# A helical minibinder for a BlaI/MecI/CopY family regulator

The binder covered a mostly helical surface on a BlaI/MecI/CopY family transcriptional regulator from Actinomycetes. Leucines and aromatic residues lined this surface, with charged and polar groups scattered among them. The binder had 63 residues and presented two helices to it.

Target sequence: MNDSAGRRRAAGELEGQVMTVLWSGGRSMTPAEVQARLDPAPAYNTVQTILIRLVDKQLVRRSRAGRAHAYEPVRSEADAAAAQLRATLSGVGDRHLTLQRFAETLDDAEAQVLRRLLSDTQPGSAWLGMIS

Starting design: NSSSSDDERKKILILKYTIIAVIANIIEGRAEEEGDKELAKEAKKIASKALGKAFGLQNEIDS

Structure prediction before any mutation:
């Protein structure tokens, strides 16, 4: 792996993309099924290596599918999102400052979406367009 | 290998993507209850993509 800062910052991107595929699928998937949903598709062995690393990180569990393994997330996307939010806030030294800096990253459309959610306004398709 | 300042910036981005995923999950749930299958599918796609980005950034911090 190259040692450049830019190359290292992208190193986790493929692992995140694999997790996206697994959460979107809603059922266990073989490495070939995961590979087919990635664009551009990485080499099969690369996908297999990533899935094994995700199992080692306890983010993914595996089972047998004939001679191959099938993989699925340990937690649902919703449960994983809630856990990640809690972990991220618990791991910062100053929660108030971190939330303040987060708020500063929001544009007007993102802020409007959050205001509507907190006011119990039912979000619609326009809201999804703002956050995509 | 990331600097402390770079890790802090990533944590803020992780928070942003994770909150987007949580909001999209809420939209998905409401859309499912109302029978709006197209909205539910789009919300699920957005939630999965956002959380994948958050986990990718977390992995960069952990490595």
């Amino acid at each position: 792996m190259n040692d450049s800062a830019g190359r290292r910052r992208a190193a986790g991107e493929l692992e995140g993309q694999v997790m996206t595929v697994l959460w979107s699928g809603g059922r266990s998937m073989t490495p070939a099924e995961v590979q087919a949903r990635l664009d551009p598709a990485p080499a099969y062995n690369t996908v297999q290596t990533i899935l094994i690393r995700l199992v080692d990180k306890q983010l993914v569990r595996r089972s047998r599918a004939g001679r191959a393994h099938a993989y699925e997330p340990v937690r649902s996307e919703a449960d994983a999102a809630a856990a990640q939010l809690r972990a991220t806030l618990s791991g910062v030294g100053d929660r108030h400052l971190t939330l303040q800096r987060f708020a500063e990253t929001l544009d007007d459309a993102e802020a409007q979406v959050l205001r509507r959610l907190l006011s119990d306004t039912q979000p619609g398709s326009a809201w999804l367009g703002m956050i995509s | 290998n990331s600097s402390s300042s770079d890790d802090e910036r990533k944590k803020i981005l992780i928070l942003k993507y994770t909150i987007i995923a949580v909001i999209a999950n809420i939209i998905e749930g409401r859309a499912e209850e109302e029978g709006d299958k197209e909205l539910a599918k789009e919300a699920k796609k957005i939630a999965s993509k956002a959380l994948g980005k958050a986990f990718g950034l977390q992995n960069e911090i952990d490595s």

All structures were computed, and every statement about binding came from a prediction of the interface, with nothing measured. At each step, a script mutated the best design so far.

## 1. I46T/G52Q

Both positions lay in binder helix 2. Ile46 had no steady target contact, and Gly52 grazed target Gly16, Thr20 and Trp23. When I46T/G52Q was evaluated, the result was a looser predicted binder than the starting design. It could not be placed confidently on the target. Glutamine may have needed more room than position 52 offered, but I46T could also have contributed.

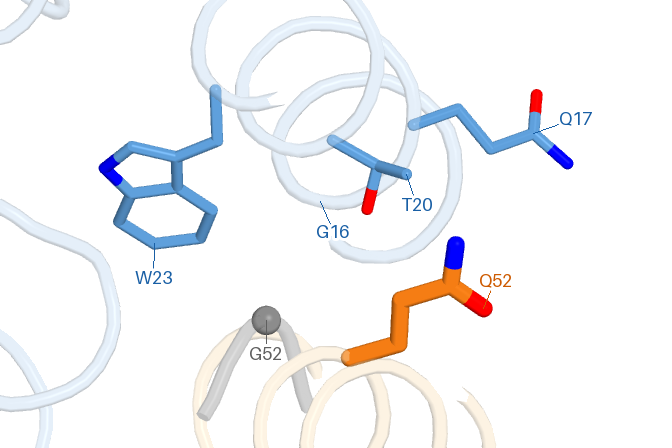
G52Q near target Gly16, Thr20 and Trp23, with the old side chain gray, the new one orange and target residues blue. Dashes in these pictures mark polar contacts in a single prediction; the text counts only contacts that most of the models share.

## 2. G56T/Q58N

Further along helix 2, Gly56 lightly touched target Gly12 and Gly16, and Gln58 hydrogen-bonded to target Gln84. Judged against the starting design, G56T/Q58N diminished predicted binding. Thr56 packed against target Glu13, while Asn58 only brushed Gln84. The shorter amide probably fell short of its partner, though neither mutation was tested alone.

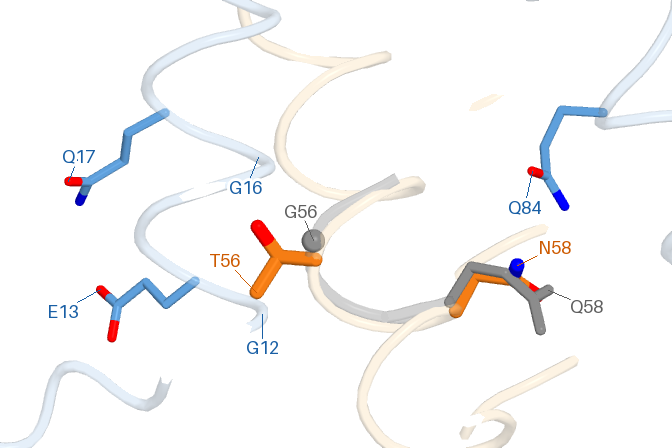
G56T/Q58N with target Gly12, Glu13, Gly16 and Gln84.

## 3. I23T/Q58K

The I23T/Q58K variant replaced Ile23, which packed from helix 1 against target Leu114 and Leu117, along with the hydrogen-bonding Gln58. It was predicted to be the weaker binder. Thr23 met target Leu117 and Trp127, and Lys58 hardly reached Gln84. Binder Lys44 gained a hydrogen bond to the target Trp23 backbone, but binder Thr18 and Ile19 lost some packing. Either a hydroxyl among nonpolar residues or the missing Gln84 bond could have been responsible.

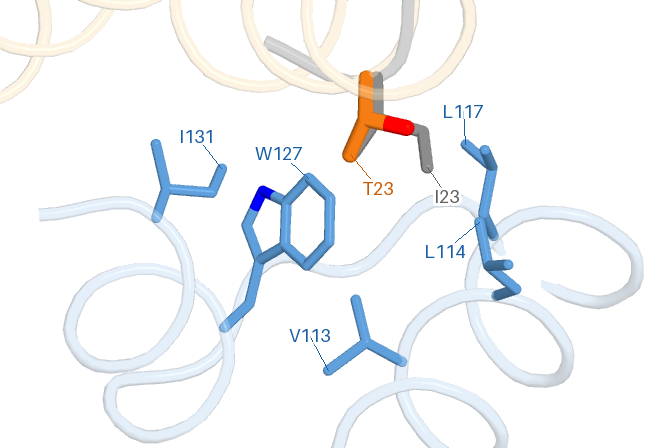
I23T with target Leu114, Leu117 and Trp127.

## 4. A47V

Ala47, in helix 2, just touched target Glu77. Prediction placed A47V far below the starting design, and no reliable binding arrangement emerged. Branched valine may have been too bulky here, and it also favors helices less than alanine does.

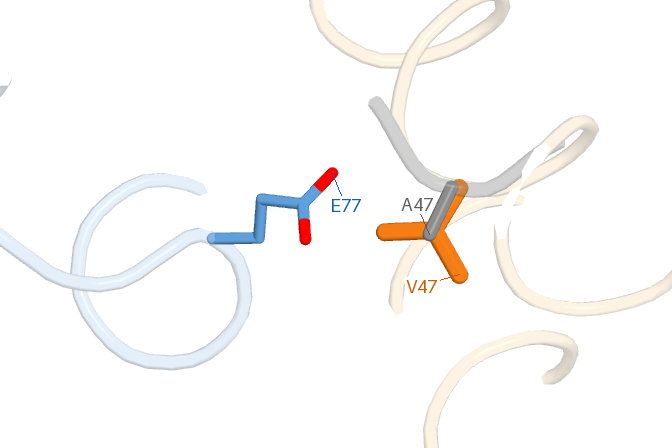
A47V beside target Glu77.

## 5. F55V

Phe55, in helix 2, rested against target Trp23, Leu59 and Gln84. The F55V mutation gave a tighter predicted binder, which became the best design so far. Val55 retained only the Trp23 contact, and binder Asn59 shifted its packing from target Gly12 to Glu15. Fewer contacts did not readily explain a gain, though the smaller side chain may have let the helix settle more comfortably.

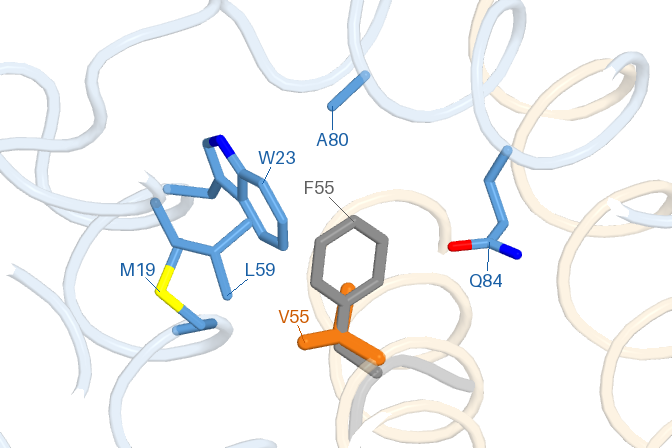
F55V with target Trp23, Leu59 and Gln84.

## 6. S2N/A21Y

In helix 1, Ser2 made no lasting target contact, while Ala21 skimmed target Glu77 and Ala81. Relative to the F55V design, S2N/A21Y greatly diminished predicted binding and left the binder's placement uncertain. A tyrosine ring crowding the target helix seemed the likelier cause, although it was not isolated from S2N.

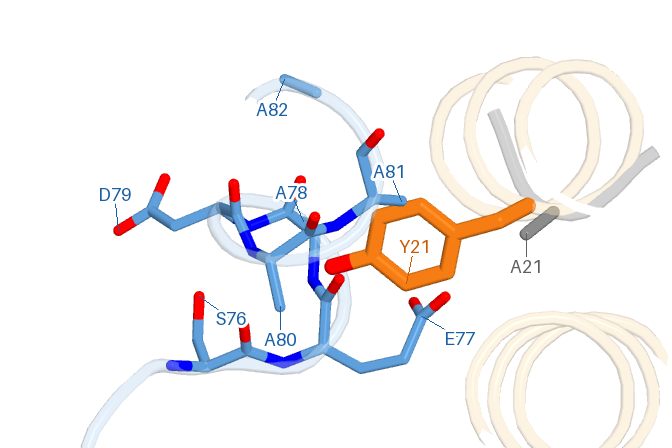
A21Y, laid onto the earlier design's pose, near target Glu77 and Ala81.

## 7. N25D/V55A

N25D/V55A altered both helices. Asn25 had hydrogen-bonded to target Glu77 and packed against Ala78, and Val55 had leaned on target Trp23. The variant was predicted to bind far more weakly than the best design so far, with no dependable model of the complex. Aspartate may have repelled Glu77, alanine may have been too small to cover Trp23, or both.

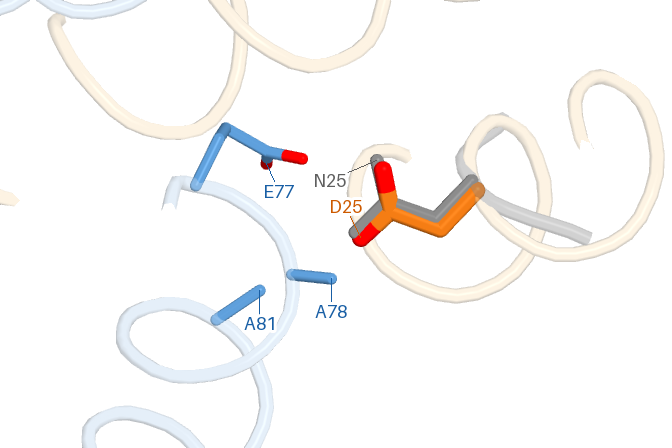
N25D with target Glu77, Ala78 and Ala81.

## 8. L15V

Leu15, in helix 1, packed against target Leu89 and Phe102. L15V fell below the best design so far in predicted binding. Val15 contacted target Thr88 and Leu89 but lost Phe102, suggesting that this hydrophobic patch needed leucine's longer reach.

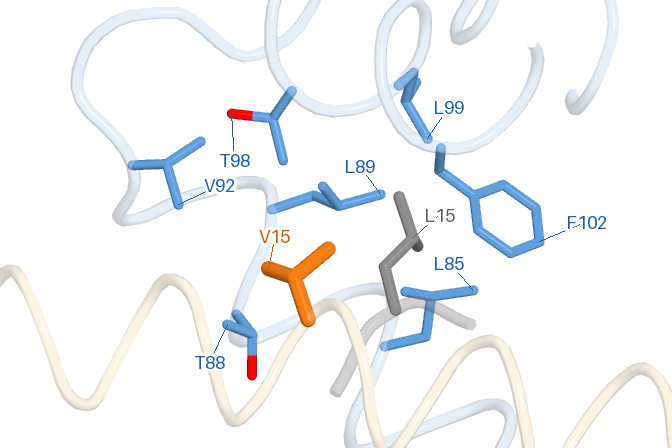
L15V with target Thr88, Leu89 and Phe102.

## 9. K16I

Neighboring Lys16 lay against target Phe102 and formed a salt bridge with Glu110. Evaluation of K16I predicted a much looser binder, whose position on the target was unresolved. Lysine offered both a nonpolar stem for the ring and a charged tip for the carboxylate. Isoleucine could not form the salt bridge, which probably mattered.

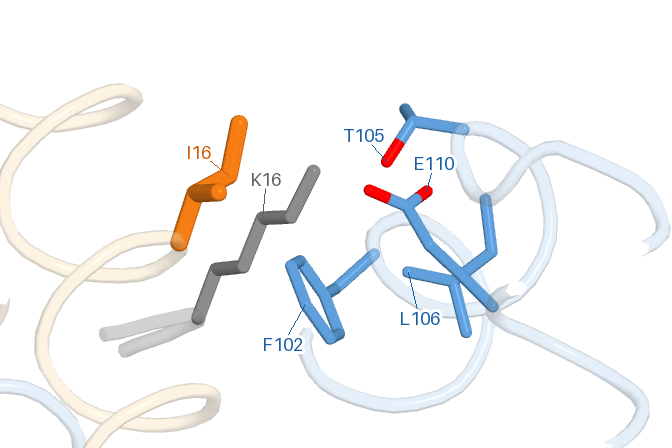
K16I with target Phe102 and Glu110.

## 10. I27H/E32K

Late in helix 1, Ile27 packed against target Pro123, Trp127 and Leu128, whereas Glu32 had no steady partner on the target. Compared with the F55V design, I27H/E32K improved predicted binding, and both mutations were carried forward. His27 touched Trp127, Lys32 made no steady contact, and binder Asn59 lost its packing against target Glu15. These contacts did not account for the gain, and neither mutation could be credited alone.

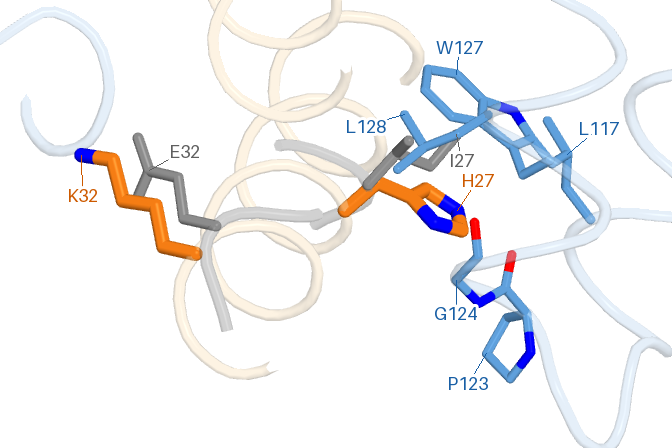
I27H/E32K, with target Pro123, Trp127 and Leu128 shown.

## 11. V22F

V22F was built from this new best design, in which Val22 of helix 1 sat against target Ala81. It was by far the weaker predicted binder. Phe22 scarcely touched Ala81, and the hydrogen bond to target Glu77 passed from binder Asn25 to Ser48, among other rearrangements. The ring probably did not fit the space that valine had filled, disturbing the surrounding contacts.

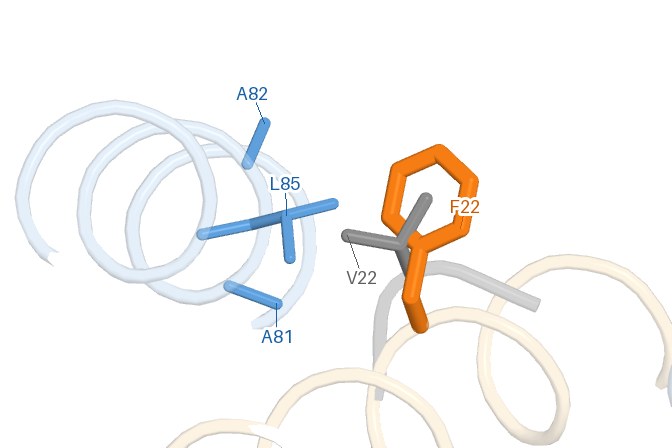
V22F with target Ala81, Ala82 and Leu85.

## 12. I23V

By this stage, binder Ile23 packed against target Leu117 and Trp127. Prediction put I23V about level with the best design so far, and it was not adopted. Val23 kept Leu117 but lost Trp127, so a slightly smaller hydrophobic residue appeared sufficient.

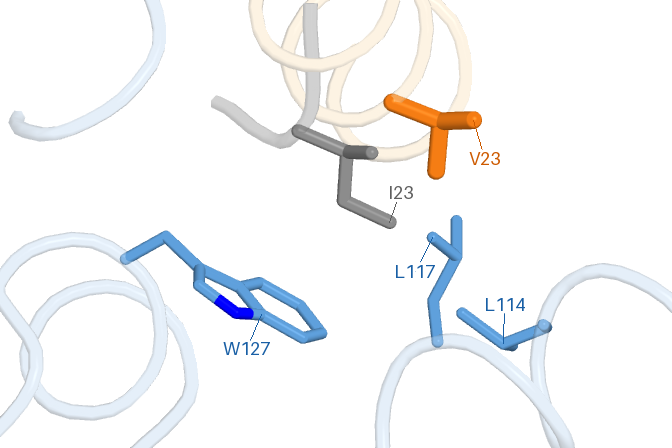
I23V with target Leu114, Leu117 and Trp127.

## 13. G52Y

Binder Gly52 still lay close to target Gly16, Thr20 and Trp23. Tested alone, G52Y gave a far looser predicted binder with no trustworthy placement. Together with step 1, this suggested that the helices approached too closely here to admit a large side chain.

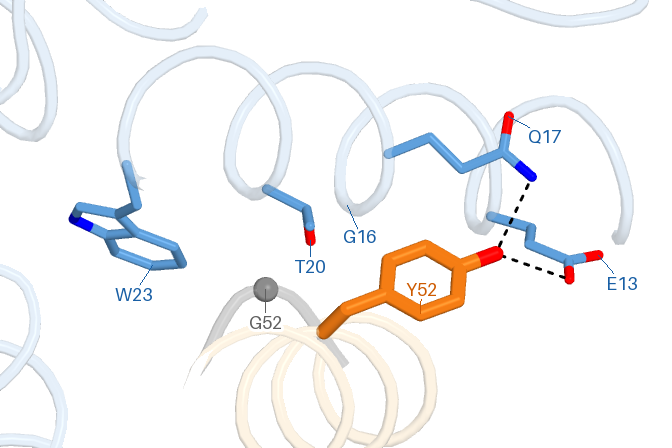
G52Y with target Gly16, Thr20 and Trp23.

## 14. H27A

Binder His27 rested on target Trp127. Against the best design so far, H27A made essentially no difference to predicted binding, and histidine was retained. Ala27 only grazed target Leu117 and Thr121. The histidine ring therefore seemed dispensable, which argued against its Trp127 contact explaining step 10.

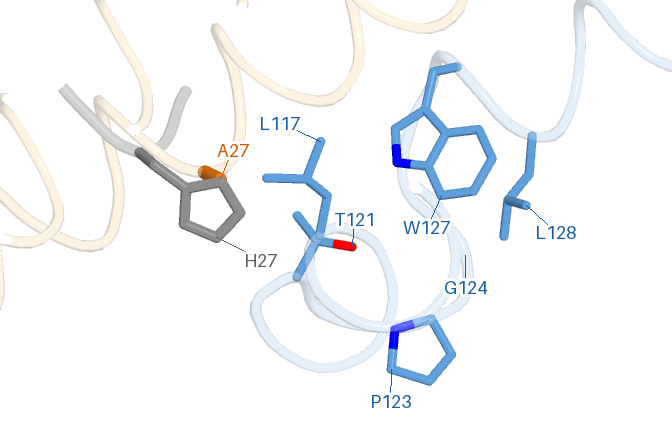
H27A with target Leu117, Thr121 and Trp127.

## 15. H27I/S48T

H27I/S48T restored isoleucine in place of the histidine touching target Trp127. It also replaced Ser48 of helix 2, which packed against target Trp23 and Ser24 and made a backbone hydrogen bond with Thr20. This variant was the weaker predicted binder. Ile27 met target Leu117. Thr48 kept the Thr20 bond, hydrogen-bonded to Ser24 and packed against Trp23 and Glu77, while binder Lys44 lost its contact with Ser24. Threonine's extra methyl may have disturbed this patch, but the return of isoleucine could equally have mattered.

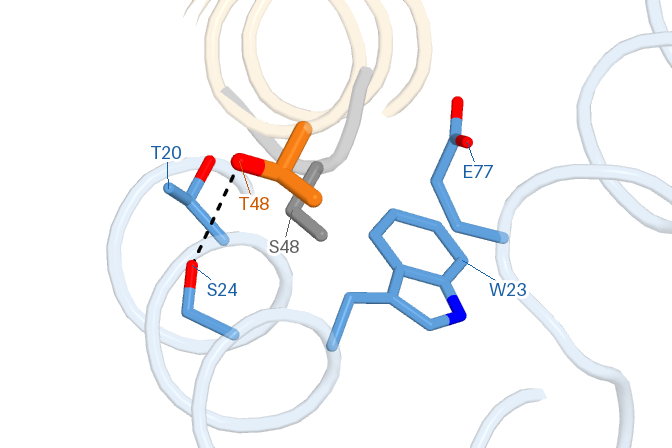
S48T with target Thr20, Trp23, Ser24 and Glu77.

## 16. I23L

I23L revisited binder Ile23, which lay against target Leu117 and Trp127. Its predicted binding was about level with the best design so far, so isoleucine stayed. Leu23 preserved both contacts. As with valine, nonpolar character seemed to count for more than exact shape.

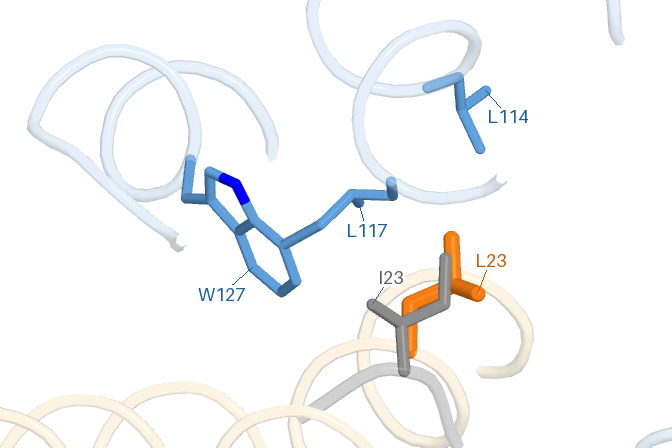
I23L with target Leu114, Leu117 and Trp127.

## 17. K44S

Lys44, in helix 2, packed against target Ser24. On evaluation, K44S was a looser predicted binder than the best design so far. Ser44 made no steady contact, and binder Ser48 also lost its packing against target Trp23 and Ser24. The long lysine may have helped hold this stretch of helix against the target.

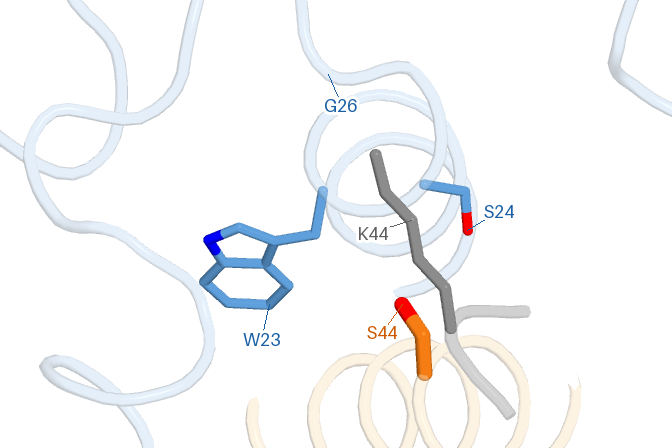
K44S with target Trp23, Ser24 and Gly26.

## 18. N59L

Near the end of helix 2, Asn59 hydrogen-bonded to target Glu15 and packed against Lys57. Judged against the best design so far, N59L improved predicted binding and was kept. Binder Leu59 packed against both residues, probably along their nonpolar stems, and leucine may also have stabilized the helix. Elsewhere, binder Lys44 gained a hydrogen bond to the target Trp23 backbone, although binder Glu28 came near the like-charged target Glu77.

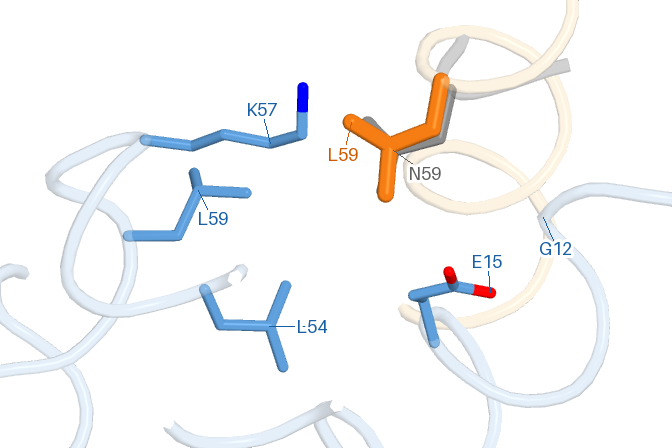
N59L with target Glu15, Leu54 and Lys57.

## The resulting design and the target's preferences

The best design overall was I27H/E32K/F55V/N59L. It was predicted to bind far better than the starting design, with a confidently modelled interface.

Final sequence: NSSSSDDERKKILILKYTIIAVIANIHEGRAKEEGDKELAKEAKKIASKALGKAVGLQLEIDS

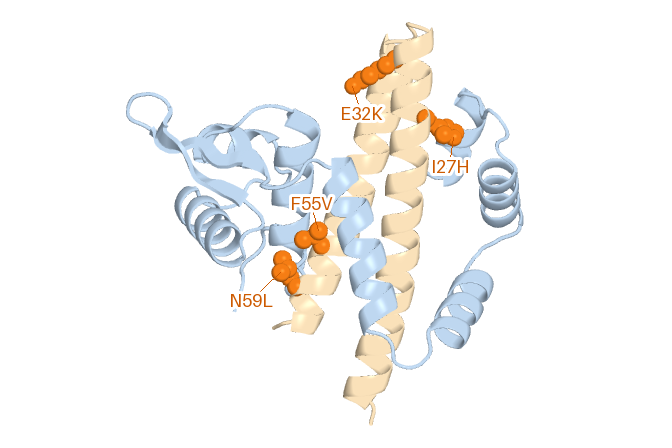
The final complex, with the target pale blue, the binder pale orange and side chains that differ from the start as orange spheres.

On binder helix 1, the predictions favored leucine at 15, long enough to reach target Phe102, and lysine at 16, paired with target Glu110. Position 23 accepted isoleucine, leucine or valine against target Leu117, and position 27 accepted histidine or alanine. Binder Ile12, Ile14, Thr18 and Ile19 also packed into the modelled interface but were never varied.

On helix 2, the predictions favored lysine at 44 beside target Ser24, valine over phenylalanine at 55 against target Trp23, and leucine at 59 against target Glu15 and Lys57. Binder Leu51, also unvaried, lay between target Trp23 and Ala81. Keeping binder Ser48, and Gln58 with its bond to target Gln84, was supported only by paired mutations.

The clearest thing to avoid was added bulk where the binder ran close to the target. Larger residues at binder positions 22, 47 and 52 each sharply reduced predicted binding. Paired mutations raised the same concern for position 21, and cautioned against an acidic residue at 25, next to target Glu77.